# Side-chain substitutions in a minibinder against an AbiEi antitoxin domain protein

The target is an AbiEi antitoxin C-terminal domain-containing protein from Microbacterium, possibly just one domain of it.

Target sequence: MHAALFYRPGDRLSLSELSAARLDGHVIEVGEGYMPVDTVEGRDARATSIADLVTPRLAACGRTAAWIHGAGDQPPAVHHVRRVSASRFRSQRSFRVVFHERRLPPEEVMQIAGIAVATPLSAAVEMLFQSVIEHADDRWLRALLLADPGLGCRALAHVEQLPRRPGRRLGLNLLAEIISAQDVVTR

Starting minibinder, 93 residues: SEAERELQDAIEYLRYGEKWAESEEMTEKSFEAWIDDFLESFRELLKEYPDLGGYEEELEEIRELFERALSKFEKRTGVDLEKFRREFERLMN

Predicted starting complex, target first:
Amino acid sequence: MHAALFYRPGDRLSLSELSAARLDGHVIEVGEGYMPVDTVEGRDARATSIADLVTPRLAACGRTAAWIHGAGDQPPAVHHVRRVSASRFRSQRSFRVVFHERRLPPEEVMQIAGIAVATPLSAAVEMLFQSVIEHADDRWLRALLLADPGLGCRALAHVEQLPRRPGRRLGLNLLAEIISAQDVVTR
Amino acid sequence: SEAERELQDAIEYLRYGEKWAESEEMTEKSFEAWIDDFLESFRELLKEYPDLGGYEEELEEIRELFERALSKFEKRTGVDLEKFRREFERLMN
């Protein structure tokens, strides 16, 4: 997906022009903007739609990475990013972005449409531990596991092999519950 | 260092646990599972690092946070968590 095919209201076309184009069947909404109607809303389109928020020193993580990998129909209201550079830097503040201090190591990052994005496994494990340690809701985790068949089992195996850490047993229990519930639902 | 990182992870876990202890949604079963998970992890940490000289401040913070979390849950619910306090003190000695 080339960035030139993504239309943000007010850049090249006004919101009125984009709304008319949508009603005429020429563009569709993706994330915070518009793309040609024949655009497949996959990982590339979703990543392109937020490229302005994910600067070269950052990666999309958590629910934002989950959405890019196919979780849910609508983007999260607030996007989540982490530092990928080894050195710290001053991040710009935005109402639309939550910056997480802990760095993503290179092995947990992949490139999608020119931006860095946490791998599906890295996003799942991050959201899992946020759920059991920070008491965060698990809806984005569940949506990611539903969208990526087999990821739940891979995450379970990965967490089973992790060295000791607080929340590991609670995380294993939650993963097992989600996998079991989704096997019943998807039949 | 590795030991410092693991102690900080324990501190962070306990800070969230203190917040959970005040939550009306936190049940006795869930809170006890949280305590058991912490104690299991902390026991293994102490086995891995038998000499934590130089980390007295971190260990004292862990002690304070653990006691605060349990006390808050007991105050809200009336549940007796003394068995977990005894286990924690055994680990710290």

The site combines the target's Val132 to His135 segment, Arg102, and an arginine-rich stretch in which a loop, Pro163 to Gly167, leads into a helix at Arg168, Arg169 and Leu170. All structures and outcomes here come from computational prediction, not measurement. Each mutant is compared with its parent, the best design so far. The first parent is the starting design, which cannot be placed reliably on the target.

## 1. Y13F

Y13F, in the binder's first helix, comes out far ahead in the prediction and becomes the parent. The binder now has a defined position, with Phe13 against the target's Ile133, Pro166 and Leu170. Only a hydroxyl is removed, so this nonpolar patch probably prefers a ring with no polar group to bury.

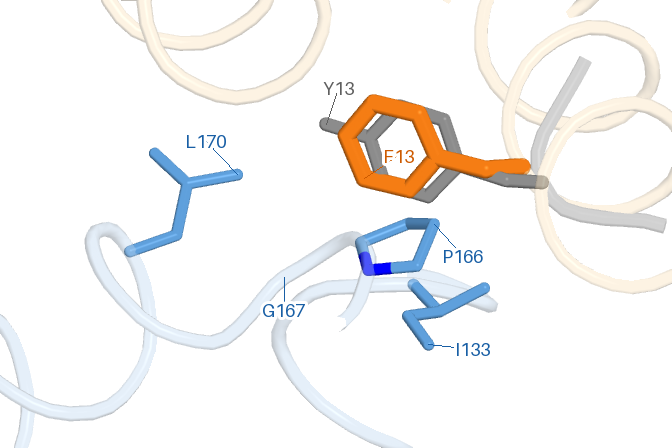
Y13F near target Ile133, Pro166, Gly167 and Leu170, with the old side chain gray, the new one orange and target residues blue. The close-ups each come from a single predicted structure, whose polar contacts are dashed; only those that persist from model to model count as bonds in the text.

## 2. E40Y

With E40Y, in the second helix, computed binding drops sharply. The parent's Glu40 forms a salt bridge with target Arg169, whereas the mutant has no dependable placement. Losing the negative charge is a likely cause, and Glu40 stays.

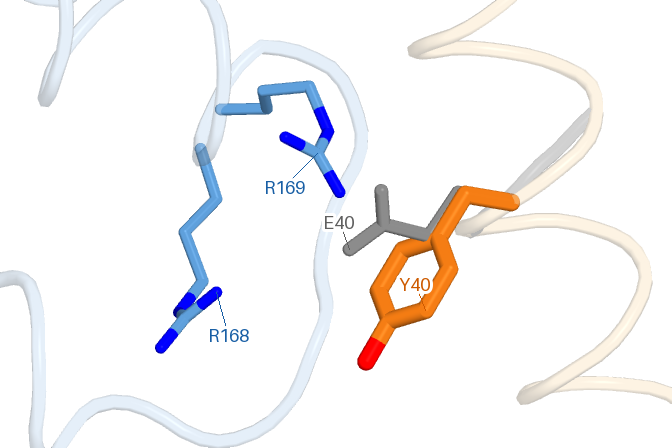
E40Y laid onto the parent's pose, beside target Arg168 and Arg169.

## 3. Y16K

Y16K is expected to hurt badly and is dropped. Tyr16, in the first helix, rests against target Ile133 and Glu134, and with lysine the complex becomes uncertain. Lysine could in principle pair with that glutamate, but a flexible chain seems a poor replacement for a broad ring.

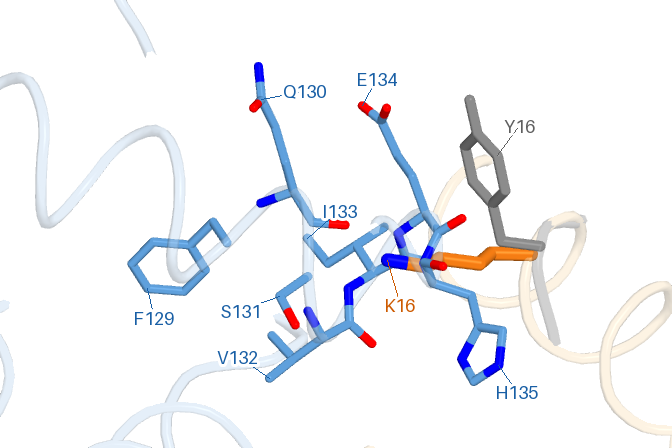
Y16K on the parent's pose, with target Phe129 through His135.

## 4. E44V

E44V falls far behind the parent in the prediction. Glu44, in the second helix, lies along target Arg164, and the valine mutant no longer docks convincingly. Valine may be too short to reach, and its branched shape also suits helices less well.

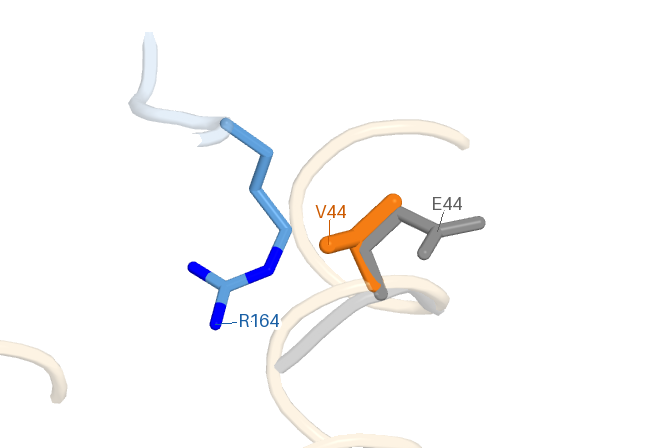
E44V overlaid on the parent's pose, next to target Arg164.

## 5. D37Q/E40I

Computed binding goes down steeply with D37Q/E40I, and neither substitution is kept. In the parent's second helix, Asp37 hydrogen-bonds to the target backbone from Gly167 through Leu170, while Glu40 pairs with target Arg169. The mutant lacks both charges and finds no reliable position, though the pair cannot show how much each loss matters.

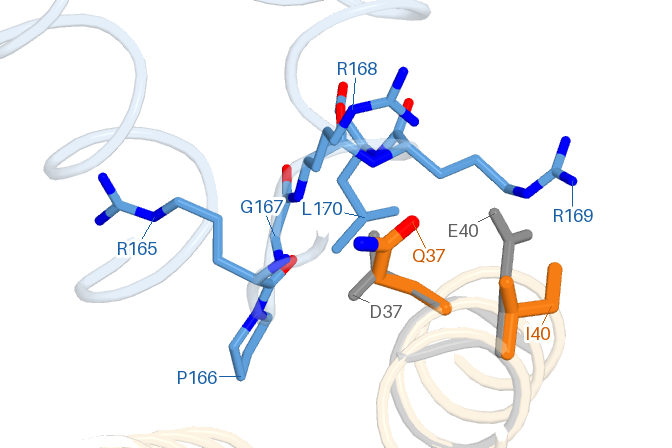
D37Q/E40I on the parent's pose, with target Arg165 through Leu170.

## 6. W34Y

W34Y is expected to help, and it joins Y13F in the parent. Trp34, in the second helix, only grazes target Leu170, whereas Tyr34 packs against it. Elsewhere, binder Phe13 gains contact with target Gly167, and binder Trp20 gains a hydrogen bond to the backbone of target Ile133. The smaller ring may let both helices settle closer.

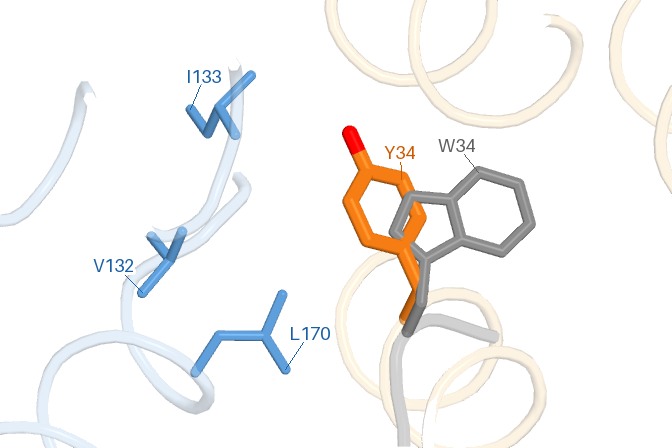
W34Y with target Val132, Ile133 and Leu170.

## 7. E44W/L45F

The double mutant E44W/L45F comes out far behind in the prediction. The parent's Glu44 touches target Arg164, while neighboring Leu45 has no consistent target contact. With two aromatic rings here, the binder's placement is uncertain. Crowding or the lost charge could be responsible, and both original residues stay.

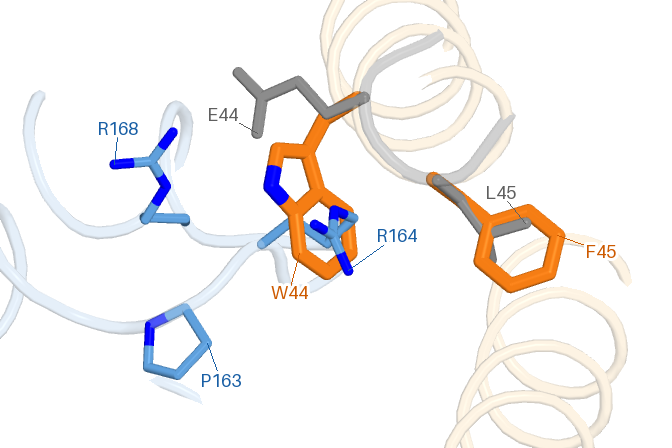
E44W/L45F laid onto the parent's pose, near target Pro163, Arg164 and Arg168.

## 8. F13Y

The reversion F13Y lowers computed binding, so Phe13 remains. Tyr13 still meets target Ile133, Pro166 and Gly167, but both it and binder Tyr34 lose contact with target Leu170. As in the first mutant, the hydroxyl appears to fit this patch poorly.

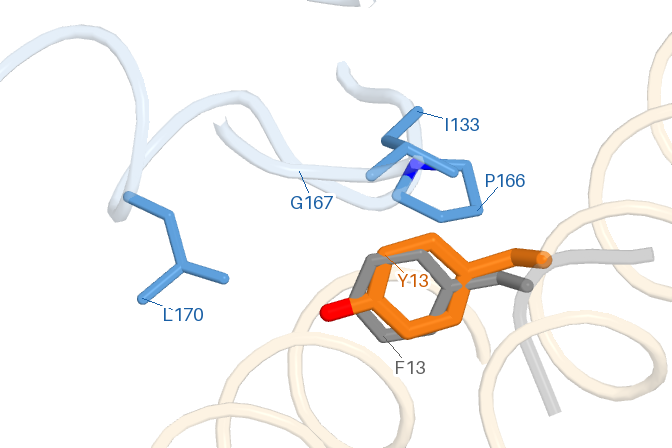
F13Y with target Ile133, Pro166, Gly167 and Leu170.

## 9. Y34Q

Y34Q brings a large fall in computed binding and is discarded. It removes the ring that rests on target Leu170, and no trustworthy complex emerges. Since tyrosine also does better than tryptophan, the position seems to suit a ring of moderate size.

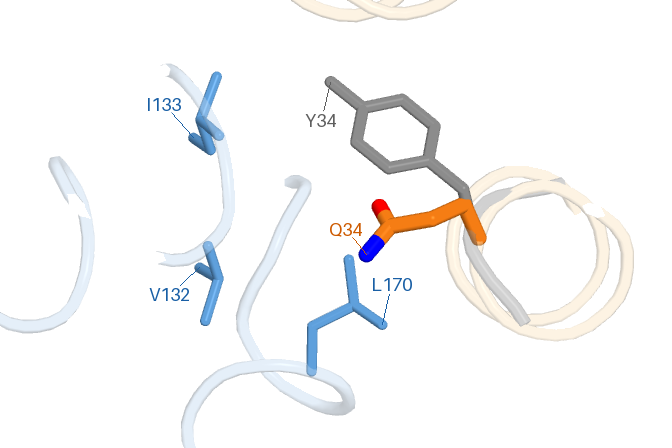
Y34Q on the parent's pose, with target Val132, Ile133 and Leu170.

## 10. D37V

D37V is expected to hurt severely, and the parent keeps Asp37. This aspartate hydrogen-bonds to the backbone of target Gly167, Arg168, Arg169 and Leu170, where a helix begins. The first turn of a helix exposes NH groups that a carboxylate can cap. Valine's side chain cannot accept such bonds, which may explain why the mutant has no settled position.

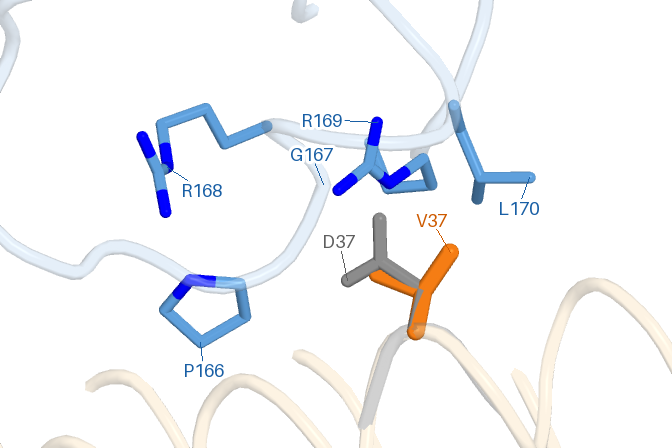
D37V overlaid on the parent's pose, with target Pro166 through Leu170.

## 11. R5E/D9Y

Computed binding goes up with R5E/D9Y, and both first-helix substitutions enter the parent. Position 5 has no consistent target contact as either residue. Asp9 only brushes target Pro166, while Tyr9 lies against target Arg102, Arg165 and Pro166. The binder's second helix also gains contacts, Ser41 and Leu45 with target Arg164 and Glu44 with target Pro163. The contacts point toward Tyr9, but this mutant alone cannot separate the two substitutions.

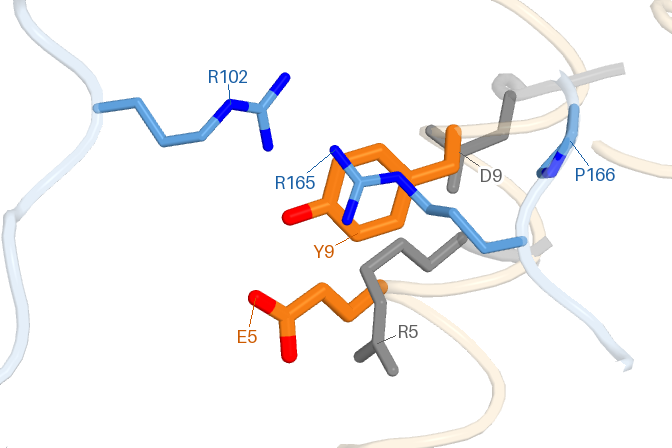
R5E/D9Y with target Arg102, Arg165 and Pro166.

## 12. Y9D/F13Y

Y9D/F13Y lands far behind the new parent in the prediction. Asp9 trades the ring's packing for a salt bridge with target Arg102, while binder Glu12 loses its own bridge to that arginine. Binder Ser41 and Leu45 leave target Arg164, although Ser41 gains a hydrogen bond to the backbone of target Arg165. Tyr13 keeps the same partners as Phe13, so its contacts do not reveal its share of the loss.

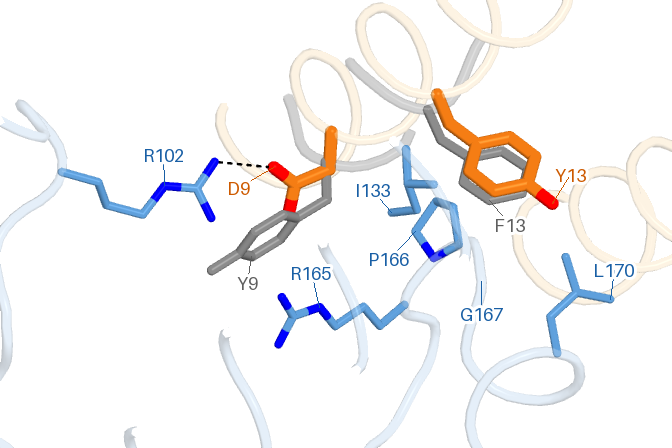
Y9D/F13Y with target Arg102, Ile133, Arg165, Pro166, Gly167 and Leu170.

## 13. Y9D

Y9D alone sends computed binding down, so Tyr9 stays. Asp9 touches only target Pro166. Binder Ser41 again bonds to the backbone of target Arg165, but the second-helix contacts gained in mutant 11 disappear. Because Glu5 is retained, this isolates a contribution from Tyr9. The loss is smaller than with Y9D/F13Y, suggesting that the hydroxyl at position 13 adds its own cost.

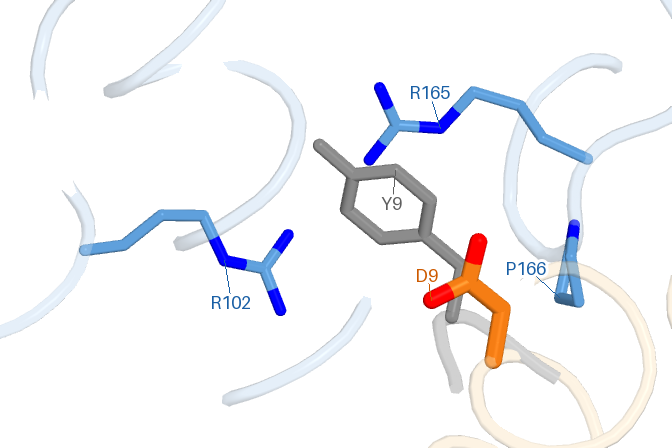
Y9D with target Arg102, Arg165 and Pro166.

## 14. E40W

The prediction puts E40W far behind the parent. Glu40 by now forms salt bridges with both target Arg168 and Arg169, whereas Trp40 simply leans on Arg169. Binder Asp36 picks up a bridge to that arginine, and a close approach of like charges between binder Glu12 and target Glu134 goes away, but binder Ser41 and Leu45 lose target Arg164. As with E40Y, a ring seems unable to stand in for the charge.

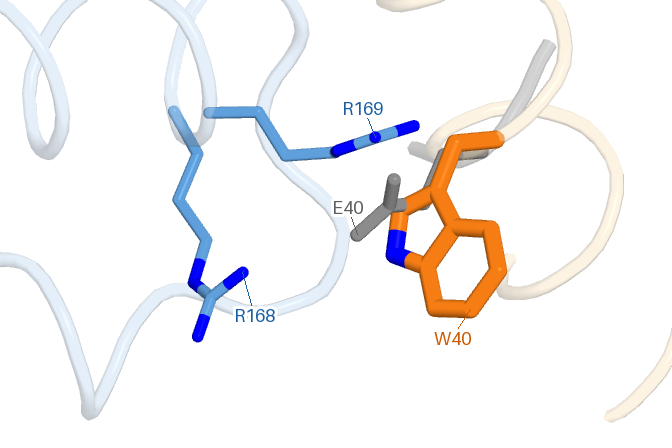
E40W beside target Arg168 and Arg169.

## 15. D37W/L45D

D37W/L45D is expected to hurt greatly and is not kept. It removes both the Asp37 hydrogen bonds to the target backbone and the leucine that rests on target Arg164, leaving the docking uncertain. The result agrees with D37V, though L45D may also contribute.

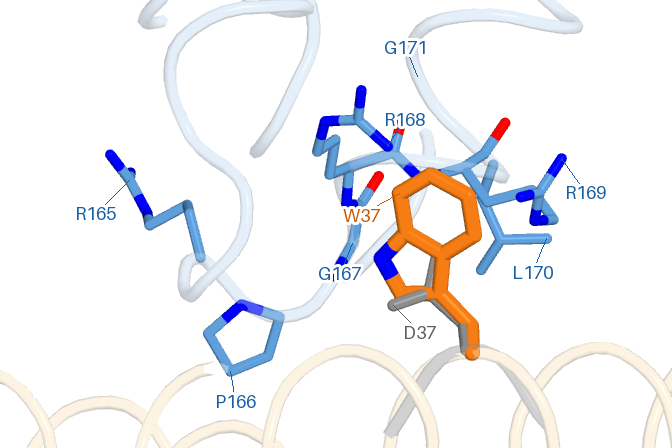
D37W on the parent's pose, with target Arg165 through Gly171.

## The resulting design and what the target favors

The best design is mutant 11, which carries R5E/D9Y/Y13F/W34Y. It comes out far ahead of the start in the prediction and has a confidently modelled interface.

Final sequence: SEAEEELQYAIEFLRYGEKWAESEEMTEKSFEAYIDDFLESFRELLKEYPDLGGYEEELEEIRELFERALSKFEKRTGVDLEKFRREFERLMN

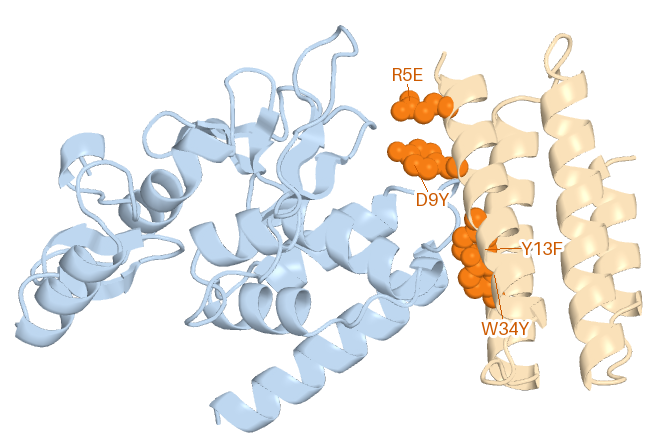
The whole final complex, with the target pale blue, the binder pale orange and side chains that differ from the start as orange spheres.

On the binder's first helix, the predictions favor aromatic rings: Tyr9 against target Arg102, Arg165 and Pro166, Phe13 on target Ile133 and Pro166, and Tyr16 over target Ile133 and Glu134. Binder Trp20, never varied, adds a hydrogen bond to the target backbone.

On the second helix, they favor tyrosine at 34 against target Leu170, followed by acidic residues facing the arginine-rich stretch. Asp37 caps the target helix, Glu40 pairs with target Arg168 and Arg169, and Glu44 lies along target Pro163 and Arg164. Binder Glu6, Ser41, Leu45 and Glu48 also surround that Arg164, and binder Glu12 pairs with target Arg102, though none of these is tested alone.

The predictions disfavor aspartate at 9, a ring hydroxyl at 13, lysine at 16, and tryptophan or glutamine at 34. They also weigh heavily against trading the acids at 37, 40 or 44 for the nonpolar or aromatic side chains tried here.